# Substitutions in a minibinder against a helix-turn-helix transcriptional regulator

The target is a helix-turn-helix transcriptional regulator.

Target sequence: MLHKALRLIRQYHKESLVDLSASLGIPKDRIVDLESGVWSPSIEILQRYASHFDIPVSSLVFFSESLGTQGRLSKRLRLNLAGKVLDIVEWVSNKNEKTEKA

Starting binder sequence: SIFEKIKELLEEMKEILKEALKLVEQPEPKDLKILFKLIIKFMSAFGKFEILLALPSPPPPPEEEEEEEEYYEEKLEEMSEILDEIIKFLKKQ

Predicted structure:
Amino acid sequence: MLHKALRLIRQYHKESLVDLSASLGIPKDRIVDLESGVWSPSIEILQRYASHFDIPVSSLVFFSESLGTQGRLSKRLRLNLAGKVLDIVEWVSNKNEKTEKA
Amino acid sequence: SIFEKIKELLEEMKEILKEALKLVEQPEPKDLKILFKLIIKFMSAFGKFEILLALPSPPPPPEEEEEEEEYYEEKLEEMSEILDEIIKFLKKQ
Repeated sequence: MLHKALRLIRQYHKESLVDLSASLGIPKDRIVDLESGVWSPSIEILQRYASHFDIPVSSLVFFSESLGTQGRLSKRLRLNLAGKVLDIVEWVSNKNEKTEKA
Repeated sequence: SIFEKIKELLEEMKEILKEALKLVEQPEPKDLKILFKLIIKFMSAFGKFEILLALPSPPPPPEEEEEEEEYYEEKLEEMSEILDEIIKFLKKQ
């Protein structure tokens, strides 16, 4: 979920991979791999994303699978909620992207 | 207490979703920036809730643990229903 969320947030802001690469100091191919789920970002990388997009880093931690509930919370409910939130983010990102070219 | 902080976060999360629902219920064009910011704010609050749950602490007694779990599930189910309504209105767009 985190990799898709990072892709959708970039797309919402209409930011190219080249521009994001320059802004974060991360090679473009590494960002492509990140958005594809090939590797998991460190908290330091997430802080770069958060600072760049002016959002709280805790918003990105929301999608982190490594923080899954540590016991008593229903994983089924958590995953359902996260999936629905991601659907809304996707809708907003697609809607915003239409102003350039669908 | 940690549980009281968690209760405050869960209520904040629900209120954010209610605000987002009010936005998308209107028949007029939605301000995408406001909706995006509300969703980001919800994600932030939920992330904090997850972090508080992950903090190392002794588990509460079984009866208290059951009450806390019922409270979490009730609130999360309420939020799930609000999210469903939001998505329903968005699909009408």

All structures and effects on binding described here are computed, and none has been tested by experiment.

## Trial 1. Met43 to Phe

Changing Met43 to Phe in binder helix 2 is predicted to weaken binding, so the starting sequence remains the working design. Phenylalanine keeps methionine's contacts with target Ser59, Phe62, Phe63 and Val85 and adds Val89, but binder Ile40 and Ser44 lose their backbone hydrogen bonds to Ser59. A rigid ring may fit here less well than a flexible chain.

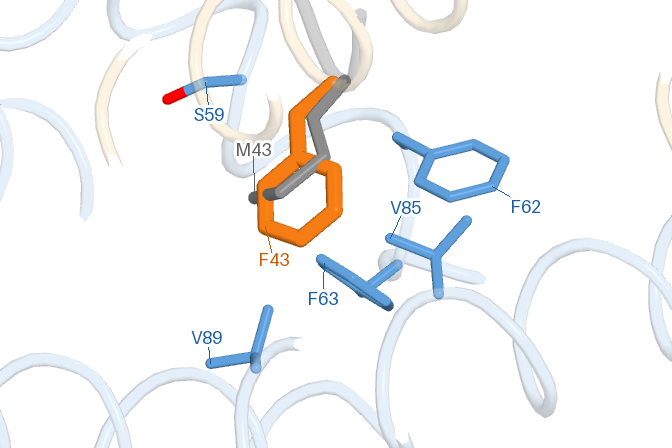
Met43 (gray) to Phe (orange), with target Ser59, Phe62, Phe63, Val85 and Val89 in blue. These views use one predicted model apiece and draw its polar contacts as dashes; only those that persist from model to model count as bonds in the text.

## Trial 2. Ser44 to Ala

With Ser44 to Ala in helix 2, the binder is predicted to bind more tightly, and this becomes the working design. Both residues rest against target Pro56 and Ser59. Serine's hydrogen bonds to target Ser58 and Ser59 give way to a backbone bond to Ser58, and binder Ile40 loses its bond to Ser59. Alanine may help because it favors a helix and has no hydroxyl to bury.

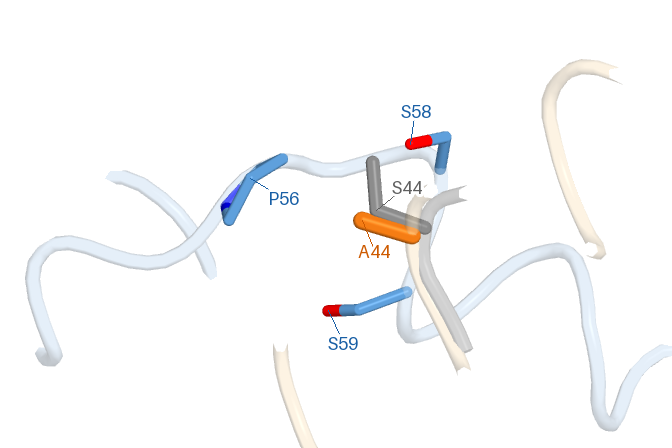
Ser44 to Ala, beside target Pro56, Ser58 and Ser59.

## Trial 3. Glu68 to Tyr

Glu68 to Tyr, in helix 3, leaves predicted binding about the same and is not kept. Glutamate forms a salt bridge with target Arg72, whereas tyrosine finds no lasting partner. Elsewhere, binder Ile51 gains contact with target Val61. The bridge appears dispensable, as is common for charges near solvent.

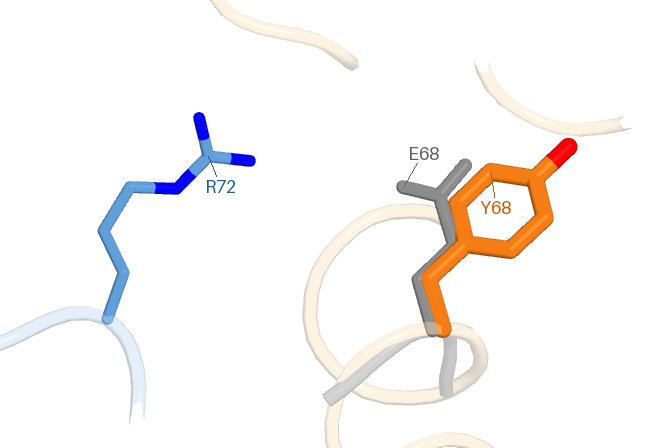
Glu68 to Tyr, shown with target Arg72.

## Trial 4. Leu83 to Tyr

The predicted effect of Leu83 to Tyr in helix 3 is negative, and leucine stays. Leucine lies against target Lys84 and Val85. Tyrosine also reaches Leu81 and Ile88, but binder Asp84 stops packing against Lys84. The larger, more polar side chain may crowd this mostly hydrophobic surface.

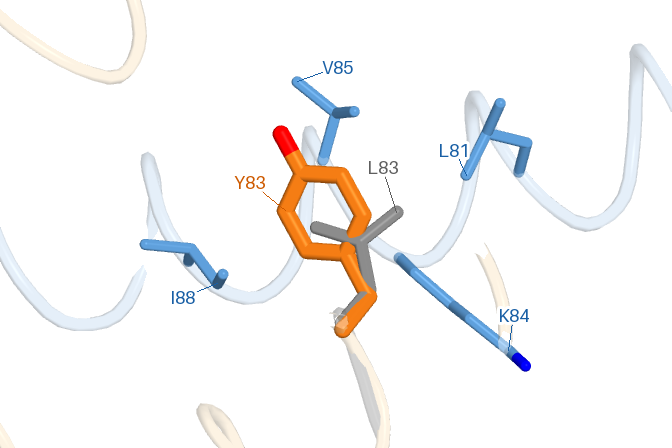
Leu83 to Tyr, among target Leu81, Lys84, Val85 and Ile88.

## Trial 5. Ala54 to Gly

The variant carrying Ala54 to Gly in helix 2 is predicted to bind far more weakly and is dropped. Alanine only grazes target Gln70, yet with glycine the binder cannot be placed reliably on the target. So faint a contact does not explain the result, though glycine's flexibility could destabilize the helix.

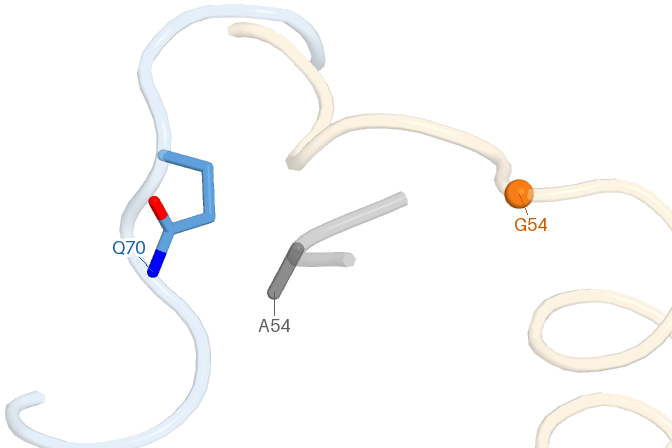
Ala54 to Gly near target Gln70, with the variant superimposed on the earlier design's pose.

## Trial 6. Leu32 to Tyr

Leu32 to Tyr in helix 2 has an essentially neutral predicted effect, so leucine is retained. Tyrosine preserves the contacts with target Trp91 and Lys95 but gives up Val92 and Asn96. Farther along, binder Ile51 and Ala54 meet target Val61 and Leu67, respectively, which may offset the loss.

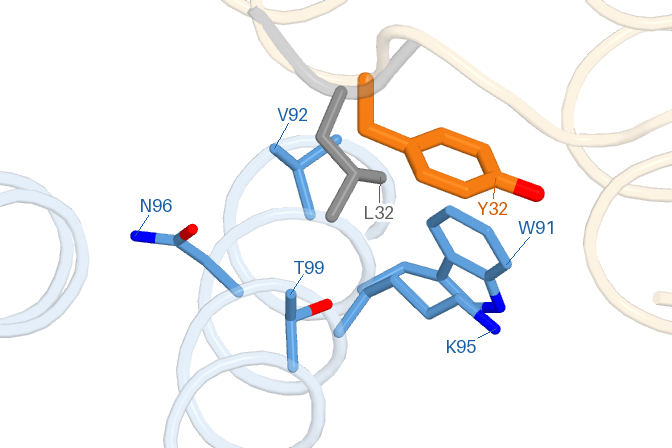
Leu32 to Tyr, with target Trp91, Val92, Lys95 and Asn96.

## Trial 7. Leu76 to Ile

Predicted binding is little changed by Leu76 to Ile in helix 3, which is not adopted. Leucine touches target Leu73, Leu77 and Leu81. Isoleucine misses Leu81, which binder Leu83 picks up, perhaps in compensation. Binder Ser80 loses a hydrogen bond to target Asn80 at no evident cost.

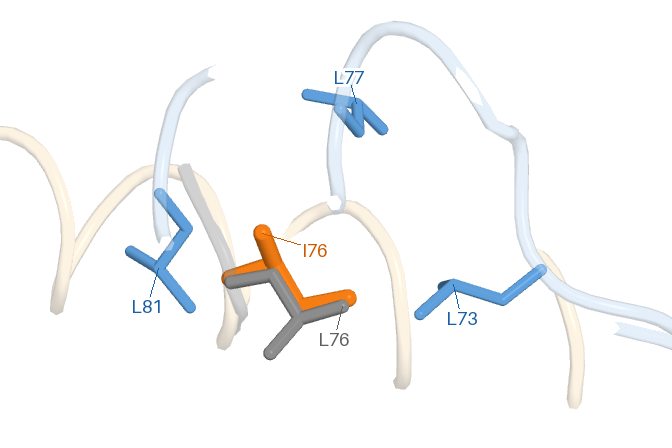
Leu76 to Ile, facing target Leu73, Leu77 and Leu81.

## Trial 8. Met43 to Phe

Met43 to Phe, now made alongside Ala44, again has a negative predicted effect, and methionine stays. The ring once more adds target Val89 to methionine's contacts, but this time nothing is lost elsewhere. Poor fit of the ring is therefore a likelier common cause than the hydrogen bonds lost in trial 1.

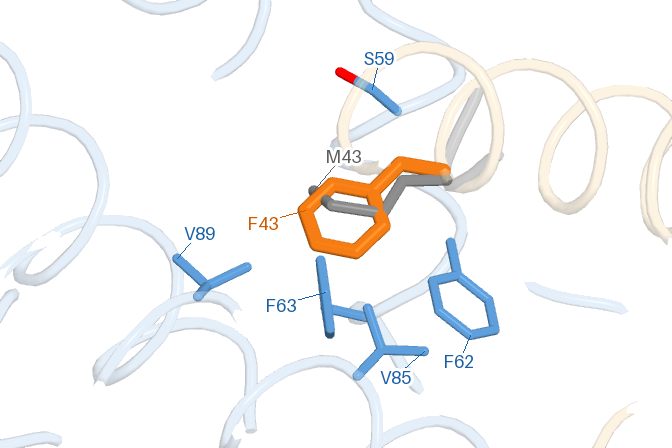
Met43 to Phe, surrounded by target Ser59, Phe62, Phe63, Val85 and Val89.

## Trial 9. Leu90 to Tyr

Leu90 to Tyr, late in helix 3, gives weaker predicted binding and is set aside. Both side chains contact target Ile88 and Trp91, but the backbone hydrogen bond to Trp91 disappears. A new bond to the backbone of target Asp87 apparently does not compensate, nor do added contacts of binder Leu35 and Leu53 with target Trp91 and Arg72, respectively.

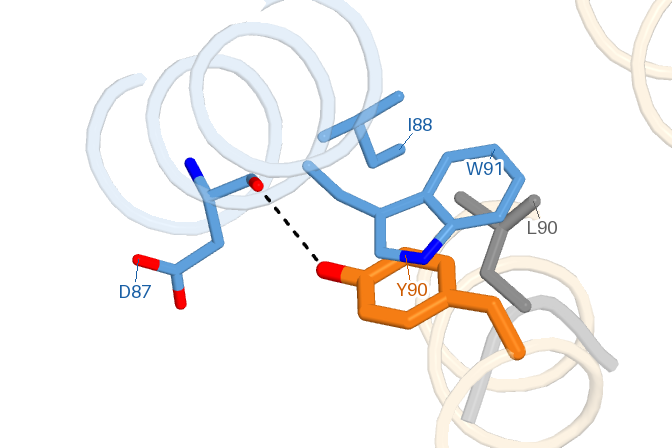
Leu90 to Tyr, next to target Asp87, Ile88 and Trp91.

## Trial 10. Phe46 to Pro

For Phe46 to Pro in helix 2, the predicted effect is strongly negative, and phenylalanine is retained. Its ring sits against target Phe62, Leu73 and Leu81, whereas proline makes no persistent contact. The binder shifts, separating its Ala44, Glu50 and Ser80 from target Ser59, Arg78 and Asn80, respectively. Proline probably both removes a hydrophobic anchor and distorts the helix.

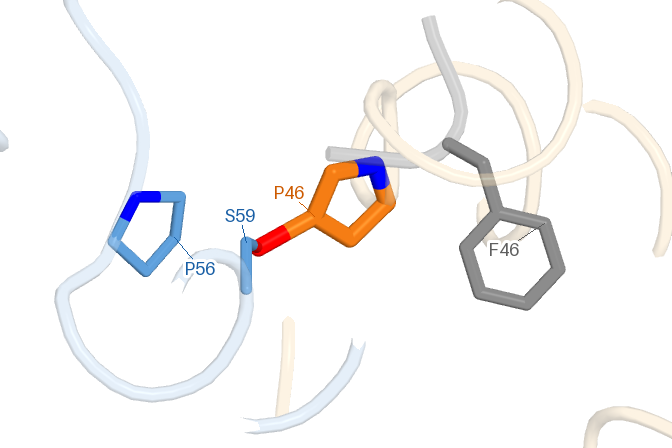
Phe46 to Pro near target Pro56 and Ser59, with the earlier binder superimposed on the new pose.

## Trial 11. Lys33 to Arg

Lys33 to Arg in helix 2 makes no appreciable difference to predicted binding and is not carried forward. Either residue merely brushes target Tyr12, although binder Glu69 gains contact with target Arg72. Swapping one positive side chain for another at the periphery plausibly matters little.

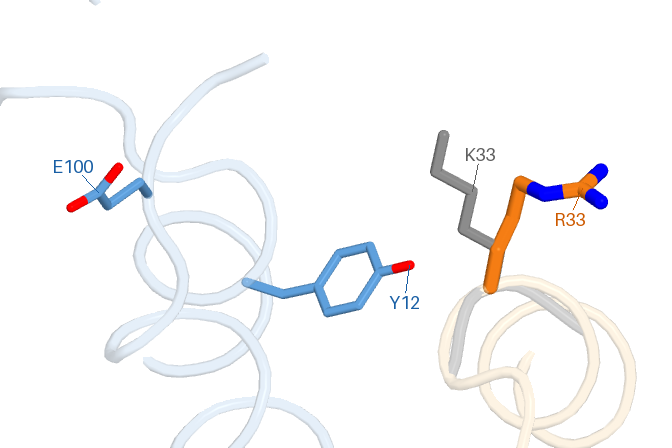
Lys33 to Arg, with target Tyr12 and Glu100.

## Trial 12. Leu76 to Val

With Leu76 to Val, the binder is predicted to bind about as tightly as the working design, which stands. Valine reaches only target Leu73, leaving Leu77 and Leu81, and binder Leu83 again takes up Leu81. Binder Phe49 and Ser80 lose target Leu73 and Asn80, respectively. Leucine's full reach seems unnecessary here.

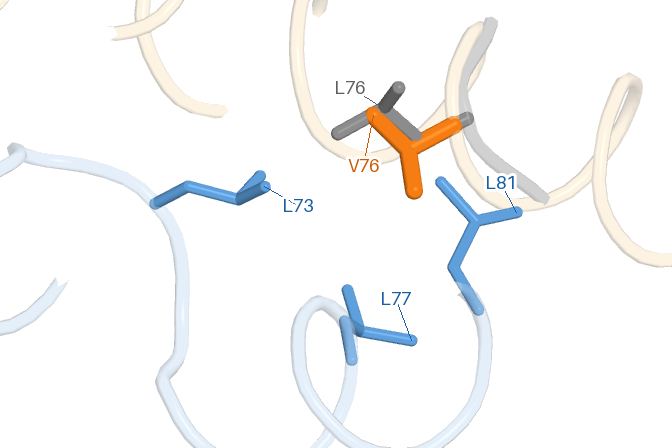
Leu76 to Val, opposite target Leu73, Leu77 and Leu81.

## Trial 13. Leu90 to Phe

The Leu90 to Phe variant is predicted to bind more weakly and is discarded. Like tyrosine, phenylalanine keeps target Ile88 and Trp91 but loses the backbone hydrogen bond to Trp91, while binder Phe46 gains target Arg78. The shared loss suggests that ring bulk, more than tyrosine's hydroxyl, disturbs this end of the helix.

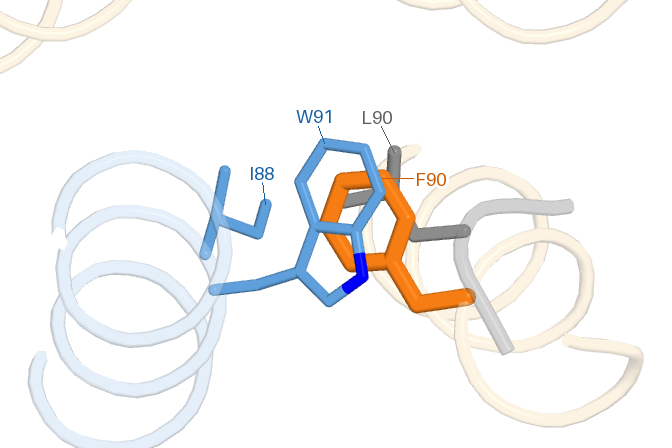
Leu90 to Phe, beside target Ile88 and Trp91.

## Trial 14. Ile87 to Tyr

The predicted effect of Ile87 to Tyr in helix 3 is roughly neutral, and isoleucine remains. Tyrosine exchanges contacts with target Lys84 and Ile88 for target Asp87, and binder Ser80 loses its bond to target Asn80. Other binder residues also cover Lys84 and Ile88, which may explain the tolerance.

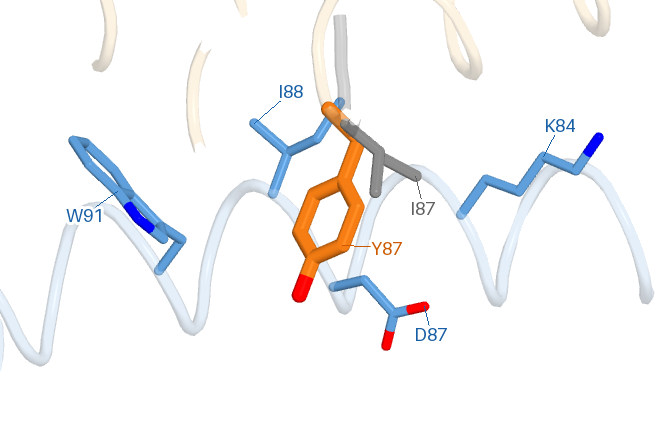
Ile87 to Tyr, with target Lys84, Asp87, Ile88 and Trp91.

## Trial 15. Glu50 to Arg

Glu50 to Arg in helix 2 has a positive predicted effect and enters the working design. Glutamate forms a salt bridge with target Arg78. Arginine stays against Arg78 despite their like charges, contacts target Leu67, and hydrogen-bonds to the backbone of target Val61, Phe62 and Ser64. Its guanidinium group is well suited to backbone carbonyls, and these bonds probably outweigh the repulsion. Binder Ile51, Ala54 and Glu69 also gain target Val61, Leu67 and Arg72, respectively, while binder Ser80 loses its bond to Asn80.

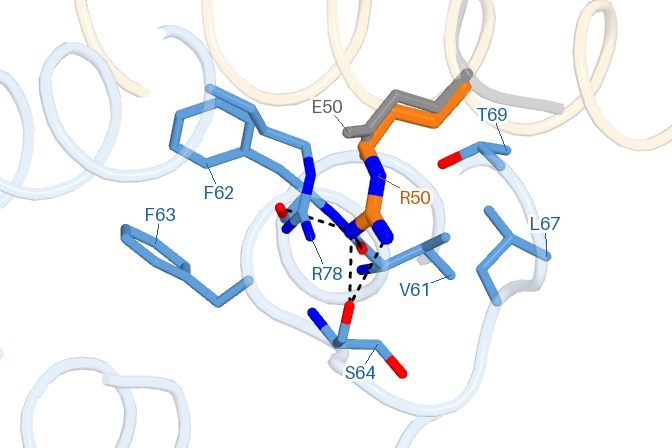
Glu50 to Arg, among target Val61, Phe62, Ser64, Leu67 and Arg78.

## Trial 16. Glu73 to Leu

Weaker binding is predicted for Glu73 to Leu in helix 3, so the substitution is not kept. Glutamate lies against target Leu77, which leucine scarcely reaches despite being hydrophobic. Binder Arg50 and Ala54 lose target Leu67, and binder Glu68 loses its salt bridge to target Arg72, suggesting a disturbance beyond the substituted site.

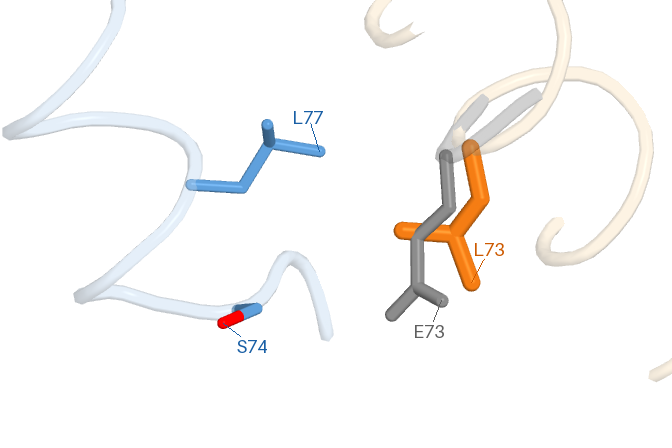
Glu73 to Leu, near target Ser74 and Leu77.

## Trial 17. Leu76 to Phe

Leu76 to Phe has a negative predicted effect, and the working design is unchanged. The ring retains target Leu73, Leu77 and Leu81, but binder Glu77 loses contact with target Leu77. Since isoleucine and valine are tolerated, excess bulk is the likely cause.

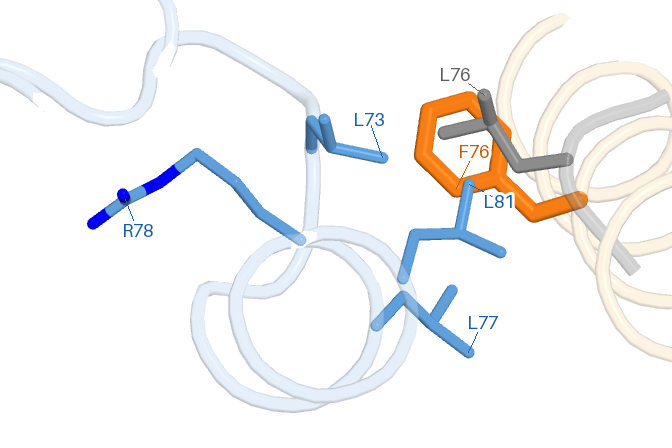
Leu76 to Phe, with target Leu73, Leu77, Arg78 and Leu81.

## Final design and target preferences

The best design combines Ser44 to Ala with Glu50 to Arg. It is predicted to bind far more tightly than the starting design, through a confidently modeled interface.

Final binder sequence: SIFEKIKELLEEMKEILKEALKLVEQPEPKDLKILFKLIIKFMAAFGKFRILLALPSPPPPPEEEEEEEEYYEEKLEEMSEILDEIIKFLKKQ

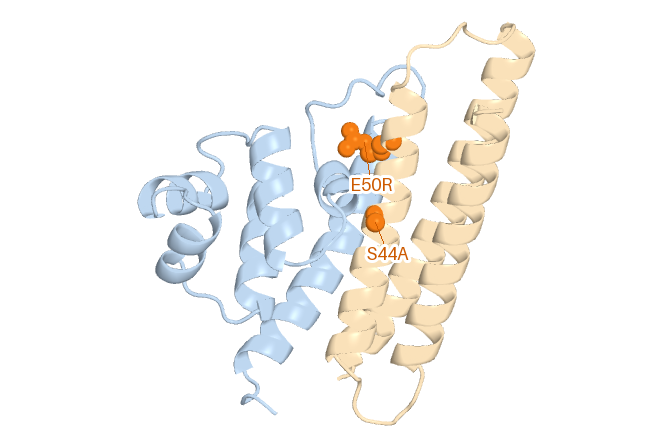
The final complex, with the target pale blue, the binder pale orange and the side chains that differ from the start as orange spheres.

The predictions favor a hydrophobic face on binder helices 2 and 3. Flexible Met43 and aromatic Phe46 meet target Phe62, Leu83 covers target Val85, and Leu90 meets target Ile88 and Trp91. Binder Phe36, Ile39 and Phe42 extend this face but are not varied in these trials. Alongside it, the models prefer a small nonpolar alanine at position 44, an arginine that reaches the target backbone at 50, and glutamate over leucine at 73. Position 76 accepts leucine, isoleucine or valine, and positions 32, 33, 68 and 87 tolerate the substitutions tried.

The predictions disfavor the aromatic replacements tried at binder positions 43, 76, 83 and 90, even where they add contacts. They weigh most heavily against helix-disrupting residues in helix 2, namely proline at 46 and glycine at 54.